How can a small protein grip a site where greasy side chains lie among charged groups and backbone atoms that need hydrogen-bond partners? This is the problem posed by the strands and loops of the PH domain of rat FERM, ARHGEF and pleckstrin domain-containing protein 1. Every structure and outcome here is computed, and nothing about binding has been measured.

Target sequence: ENQLSGNLLRKFKNSNGWQKLWVVFTNFCLFFYKSHQDSHPLASLPLLGYSLTIPSESENIHKDYVFKLHFKSHVYYFRAESEYTFERWMEVIRSATS

Starting 64-residue minibinder: METVAEAAFIFADFLGVNEPVAYIQFMYLNKKTGYYEAYYAKIRRKDGKRTATLKQLPLSLKAQ

The predicted pose of the binder on its target:
Amino acid sequence: ENQLSGNLLRKFKNSNGWQKLWVVFTNFCLFFYKSHQDSHPLASLPLLGYSLTIPSESENIHKDYVFKLHFKSHVYYFRAESEYTFERWMEVIRSATS
Amino acid sequence: METVAEAAFIFADFLGVNEPVAYIQFMYLNKKTGYYEAYYAKIRRKDGKRTATLKQLPLSLKAQ
Repeated sequence: ENQLSGNLLRKFKNSNGWQKLWVVFTNFCLFFYKSHQDSHPLASLPLLGYSLTIPSESENIHKDYVFKLHFKSHVYYFRAESEYTFERWMEVIRSATS
Repeated sequence: METVAEAAFIFADFLGVNEPVAYIQFMYLNKKTGYYEAYYAKIRRKDGKRTATLKQLPLSLKAQ
């Protein structure tokens, strides 16, 4: 059963800032909430067709535990808060991406 | 409210997508069925206006 929930930070486009979100992975989708107490997501992302990779040095992401999801011209950066949660998210999301 | 196209614009705003042409995927809650339906959208921005070309994807998820 490939389900996981927890906090991740999402990089704001055009800034060095990161937004803390409660993220739920279920059925090949990510759902983003402002906090774990919210019943309605801010946004959602089906991962069909996405690629999961690690940012390169040239992307100037100077943070640990960062992974990226990309589809066509769009790249989304996420950062886990620990090595353990980073590895769990990578494992779960990798199983859903093709 | 809202049409699937409006939901696409809301998700694009969440992501900070401002390019003249952008491609996104998102889940739309169909309140009639209670399912989230997956969509692919090509979003065009020209002269301060946005349009979306939509295609439904073969993925759905019960909202509860």

Each design changes the baseline, meaning the best binder so far, and is compared with it.

## Design 1: L57V

What does L57V do in a binder loop?

Prediction: The design is inferior by the score, so leucine stays. Binder L57 has no steady target contact here, and the variant cannot be placed confidently, so contacts do not explain the loss.

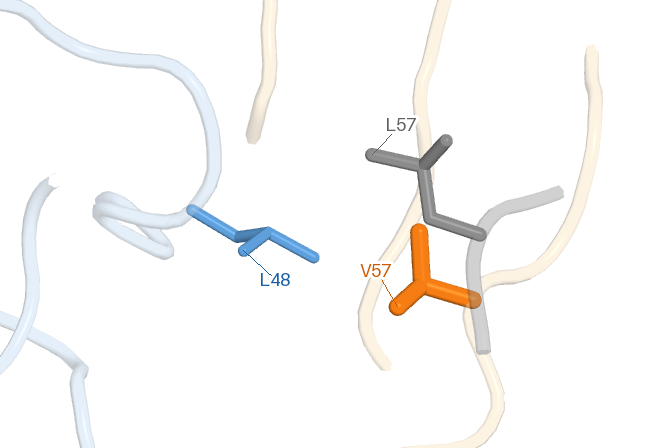
L57V near target L48, with the old side chain gray, the new one orange and target residues blue. These views use one predicted model apiece and draw its polar contacts as dashes; some don't hold up in repeat predictions, and the text doesn't count them.

## Design 2: Q25Y

How does Q25Y fare in the binder's first strand?

Prediction: The modelled interface deteriorates. Binder Q25 hydrogen-bonds to the backbone of target P46 and L48 and lies against P46, Y50 and F71. Tyrosine gives no reliable pose, perhaps because its ring cannot reproduce the amide's bonding geometry.

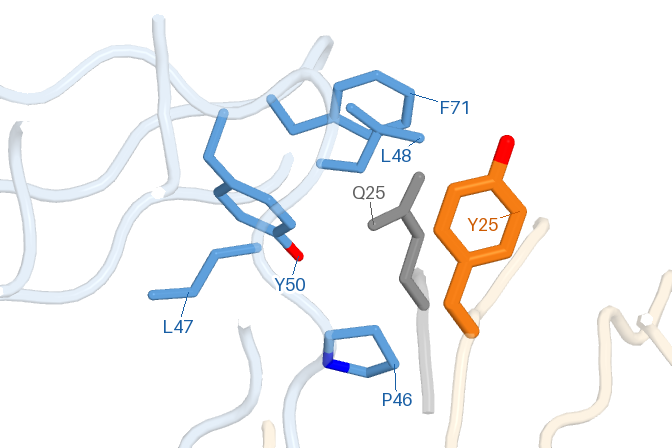
Q25Y with target P46, L48, Y50 and F71.

## Design 3: Y23D

What follows from Y23D in the same strand?

Prediction: The modelled interface improves, and this becomes the baseline. Tyrosine touches target K72 and makes a backbone hydrogen bond with H74; aspartate rests against target F71 and K72, while binder Y40 loses its K72 contact. Negative charge may suit the nearby lysine, although no salt bridge appears.

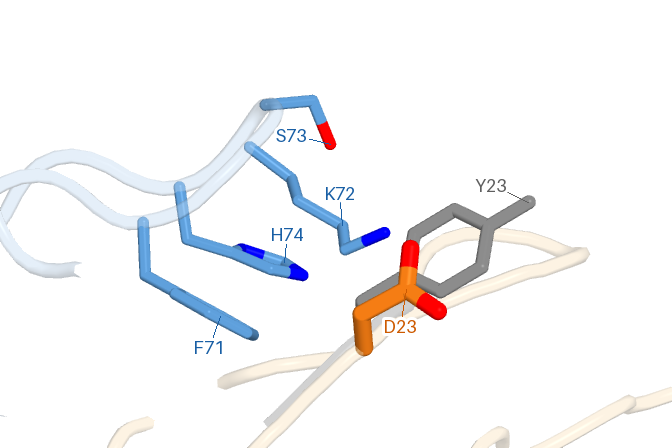
Y23D with target F71, K72, S73 and H74.

## Design 4: F11L and Q25I

What happens with F11L in the helix and Q25I in the first strand?

Prediction: By the score, the pair is far inferior. Binder F11 normally meets target A43, and Q25 bonds to the target backbone, which an isoleucine side chain cannot do. The variant's placement is uncertain, and neither change can be blamed alone.

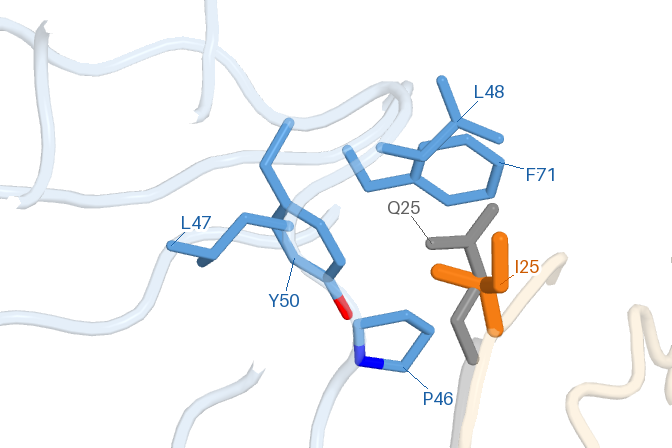
Q25I with target P46, L48, Y50 and F71.

## Design 5: F14V and L61F

How do F14V in the helix and L61F in the fourth strand compare?

Prediction: The design is far superior by the score, and both changes carry forward. Valine keeps the backbone hydrogen bond with target R10 and the L42 contact, giving up F32 and A43. Binder F61 adds target C29 to leucine's partners, N27 and F31. Meanwhile binder L59 loses target C29, and binder V17 gains target Y76. The new ring may cover its patch more fully, but either change could drive the gain.

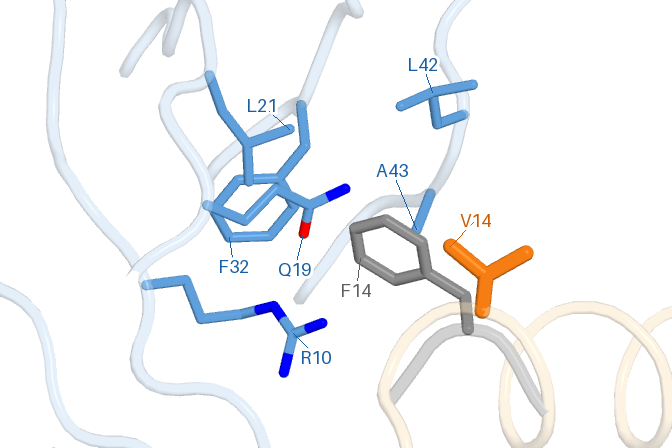
F14V with target R10, F32, L42 and A43.

## Design 6: N18T

What does N18T do in the loop after the helix?

Prediction: The modelled interface deteriorates sharply. Asparagine hydrogen-bonds to target K13, whereas threonine finds no lasting partner, and binder V17 loses target Y76. The shorter, branched side chain may miss the lysine or reshape the loop.

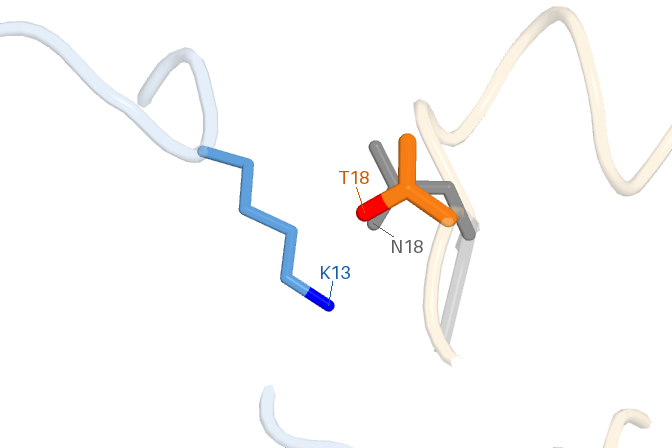
N18T with target K13.

## Design 7: Y36V

Where does Y36V, in the second strand, leave the design?

Prediction: It is far inferior by the score. Binder Y36 lies against target F31, and with valine no dependable arrangement emerges. A small side chain probably cannot replace the broad contact between aromatic residues.

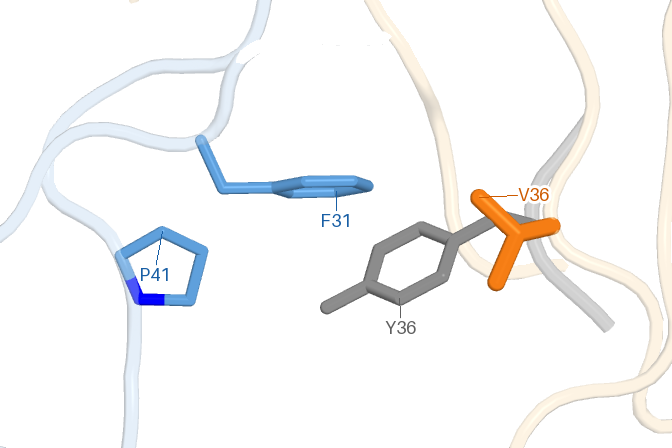
Y36V with target F31 and P41.

## Design 8: Q25F and F26L

What comes of the neighbouring first-strand changes Q25F and F26L?

Prediction: The modelled interface deteriorates greatly, leaving the binder's position unresolved. Binder F26 only grazes target S44 and P46, while Q25 bonds to the target backbone. Losing that amide is a plausible cause, though the changes are not separated.

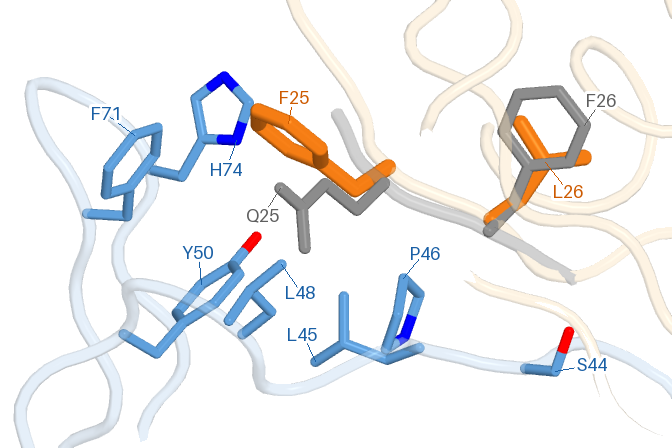
Q25F and F26L with target S44, P46, L48, Y50 and F71.

## Design 9: A38F

How does the second strand respond to A38F?

Prediction: This design is far inferior by the score. Binder A38 sits against target P46, and phenylalanine yields no trustworthy pose. The space may fit a methyl group but not a ring.

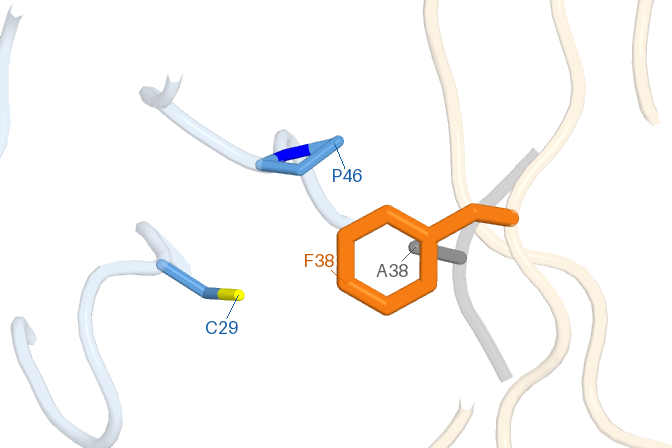
A38F with target C29 and P46.

## Design 10: L15M

What is the effect of L15M in the helix?

Prediction: The design is superior by the score and becomes the baseline. Methionine retains leucine's backbone hydrogen bond with target R10 and its contacts with F32, A43 and Y76, and now also leans on R10. Binder F11 gains target L45 and Y76, and binder E19 gains packing against target H74, although binder M27 loses a hydrogen bond to target S44. A flexible, unbranched chain may let the helix settle more closely.

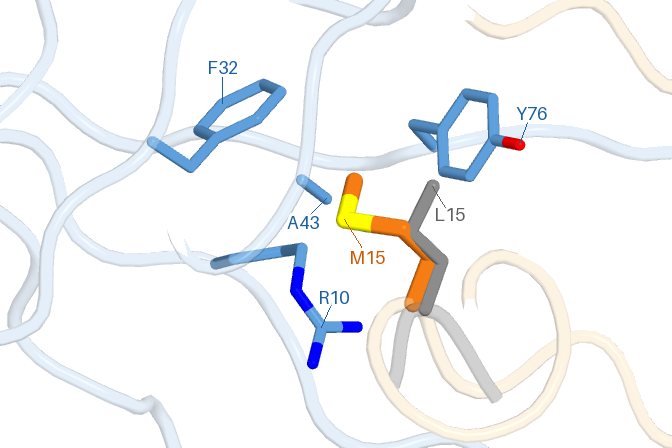
L15M with target R10, F32, A43 and Y76.

## Design 11: Q25V and Y40I

What do Q25V and Y40I do across the first two strands?

Prediction: The modelled interface deteriorates severely. Valine still touches target P46, Y50 and F71 but lacks glutamine's hydrogen bonds; isoleucine, like tyrosine, meets target F71. Binder E19, A38 and L57 lose packing against target H74, P46 and L48, respectively. This comparison alone cannot divide the blame.

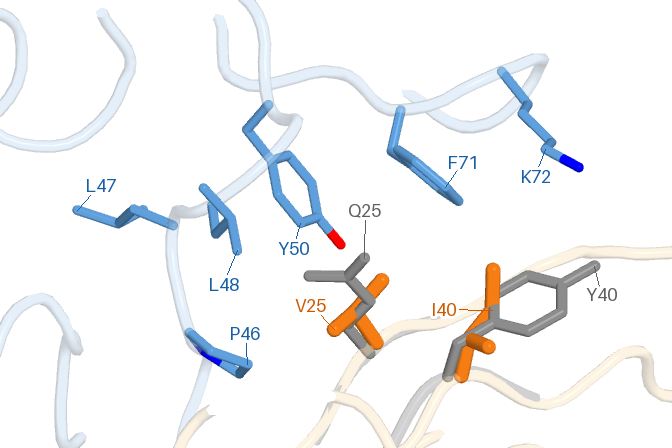
Q25V and Y40I with target P46, L48, Y50, F71 and K72.

## Design 12: M15G and E19Y

How does M15G in the helix combine with E19Y in the following loop?

Prediction: The combination is far inferior by the score and cannot be positioned reliably. Glycine removes the side chain covering target R10, F32, A43 and Y76, and may loosen the helix. Tyrosine replaces a glutamate that hydrogen-bonds to target H74. Either could matter.

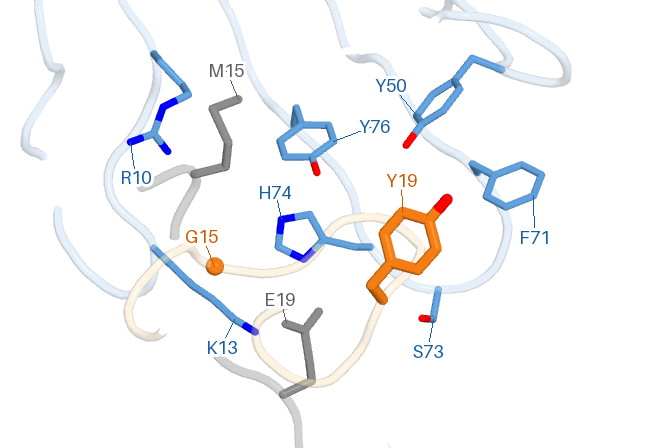
M15G and E19Y laid onto the earlier design's pose, with target R10, K13, H74 and Y76.

## Design 13: F11Y and V14D

What happens when the helix carries F11Y and V14D?

Prediction: The modelled interface deteriorates substantially. Binder Y11 keeps target A43 but trades L45 and Y76 for S44. Aspartate only brushes target R10, L42 and A43, without valine's backbone bond to R10. Binder M15 also loses its bond to that arginine, and binder V17 and E19 lose contacts, though M27 regains a bond to target S44. Added polarity at either position may suit this largely nonpolar patch poorly.

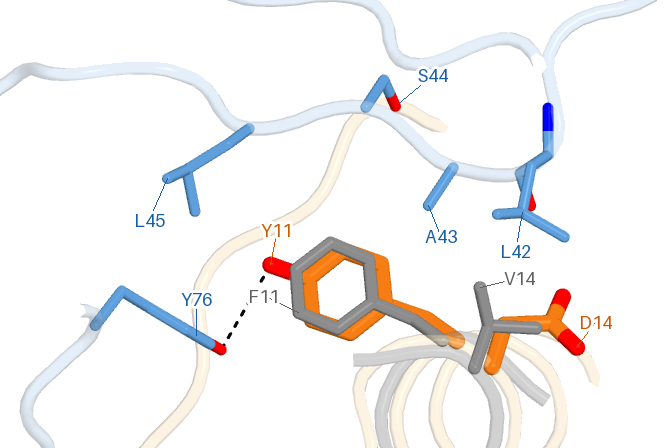
F11Y and V14D with target L42, A43, S44, L45 and Y76.

## Design 14: M27Y

How does M27Y fare in the first strand?

Prediction: By the score, it is far inferior. Both side chains touch target C29, S44 and P46, but methionine's backbone-to-backbone bond with S44 disappears. Binder L57 and F61 lose target L48 and C29, respectively. New hydrogen bonds from binder N18 to target K13 and binder D23 to target S73 do not compensate. The rigid ring may disturb the strand pairing.

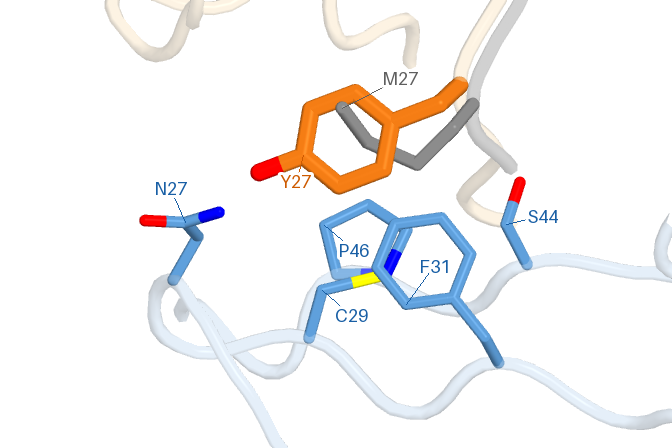
M27Y with target C29, F31, S44 and P46.

## Design 15: Q25V

What does the first-strand change Q25V do alone?

Prediction: The modelled interface deteriorates greatly. Contacts with target P46, Y50 and F71 persist, but the bonds to the P46 and L48 backbone vanish. Binder A38 loses target P46, and binder L57 and L59 lose target L48, while binder N18 gains a bond to target K13. Q25V thus suffices for a large loss without Y40I, suggesting that the amide holds the surrounding contacts in place.

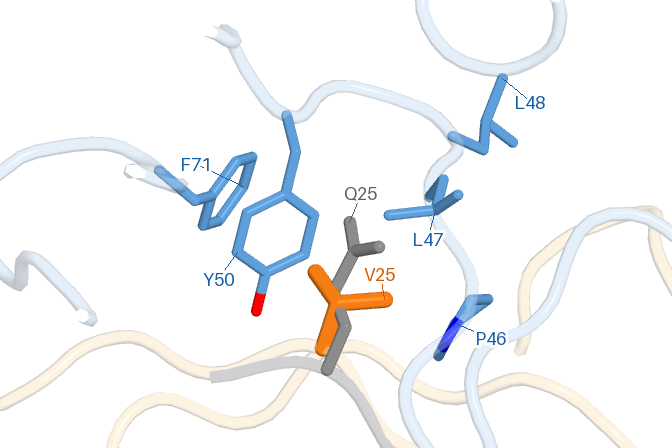
Q25V with target P46, L48, Y50 and F71.

## Design 16: M15G and L57F

What results from M15G in the helix with L57F in a loop?

Prediction: The design is far inferior by the score, with no convincing pose. Glycine cannot supply methionine's packing against target R10, F32, A43 and Y76, and phenylalanine replaces a leucine that now touches target L48. Both designs containing M15G fare poorly, which casts suspicion on glycine without isolating it.

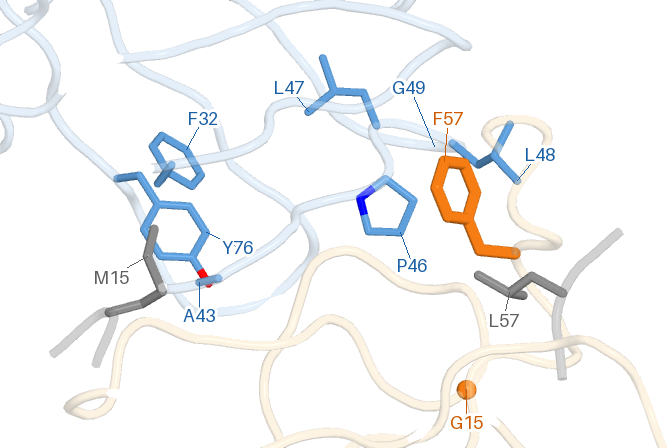
M15G and L57F laid onto the earlier design's pose, with target F32, A43, L48 and Y76.

## What this target wants

Design 10 is the best overall, carrying F14V, L15M, Y23D and L61F. It is far superior to the start by the score, and its interface is predicted with confidence.

Final sequence: METVAEAAFIFADVMGVNEPVADIQFMYLNKKTGYYEAYYAKIRRKDGKRTATLKQLPLSFKAQ

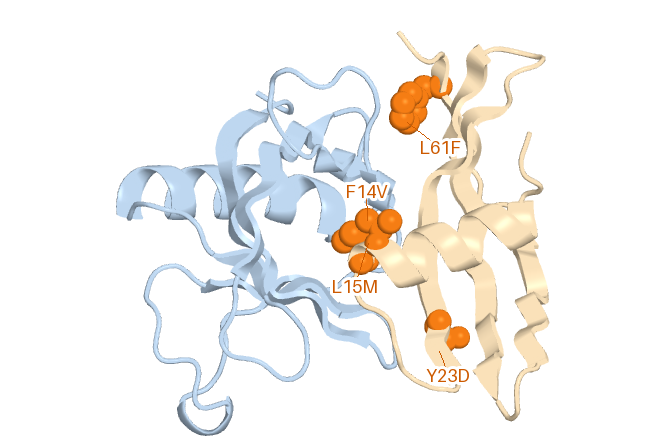
The final complex, with the target pale blue, the binder pale orange and side chains that differ from the start as orange spheres.

The predictions favor hydrogen bonds to the target backbone, surrounded by well-fitted nonpolar contacts. On the binder's first strand, that means glutamine at 25 for target P46 and L48, flexible methionine at 27 beside target S44, and aspartate at 23 near target K72.

In the helix, they favor nonpolar F11, V14 and M15, which together cover target R10, F32, L42, A43, L45 and Y76. In the next loop, asparagine is preferred to threonine at 18, although its bond to target K13 comes and goes. Aromatic binder residues at 36 and 61 meet target F31, small A38 fits against target P46, and binder L57 reaches target L48. Support for V14 and F61 comes as a pair.

The predictions argue against replacing the amide at 25, putting rings at 27 or 38, and shrinking 36 or 57 to valine. Glycine at 15 and added polarity at 11 and 14 also look unfavorable, though these appear only in combined changes.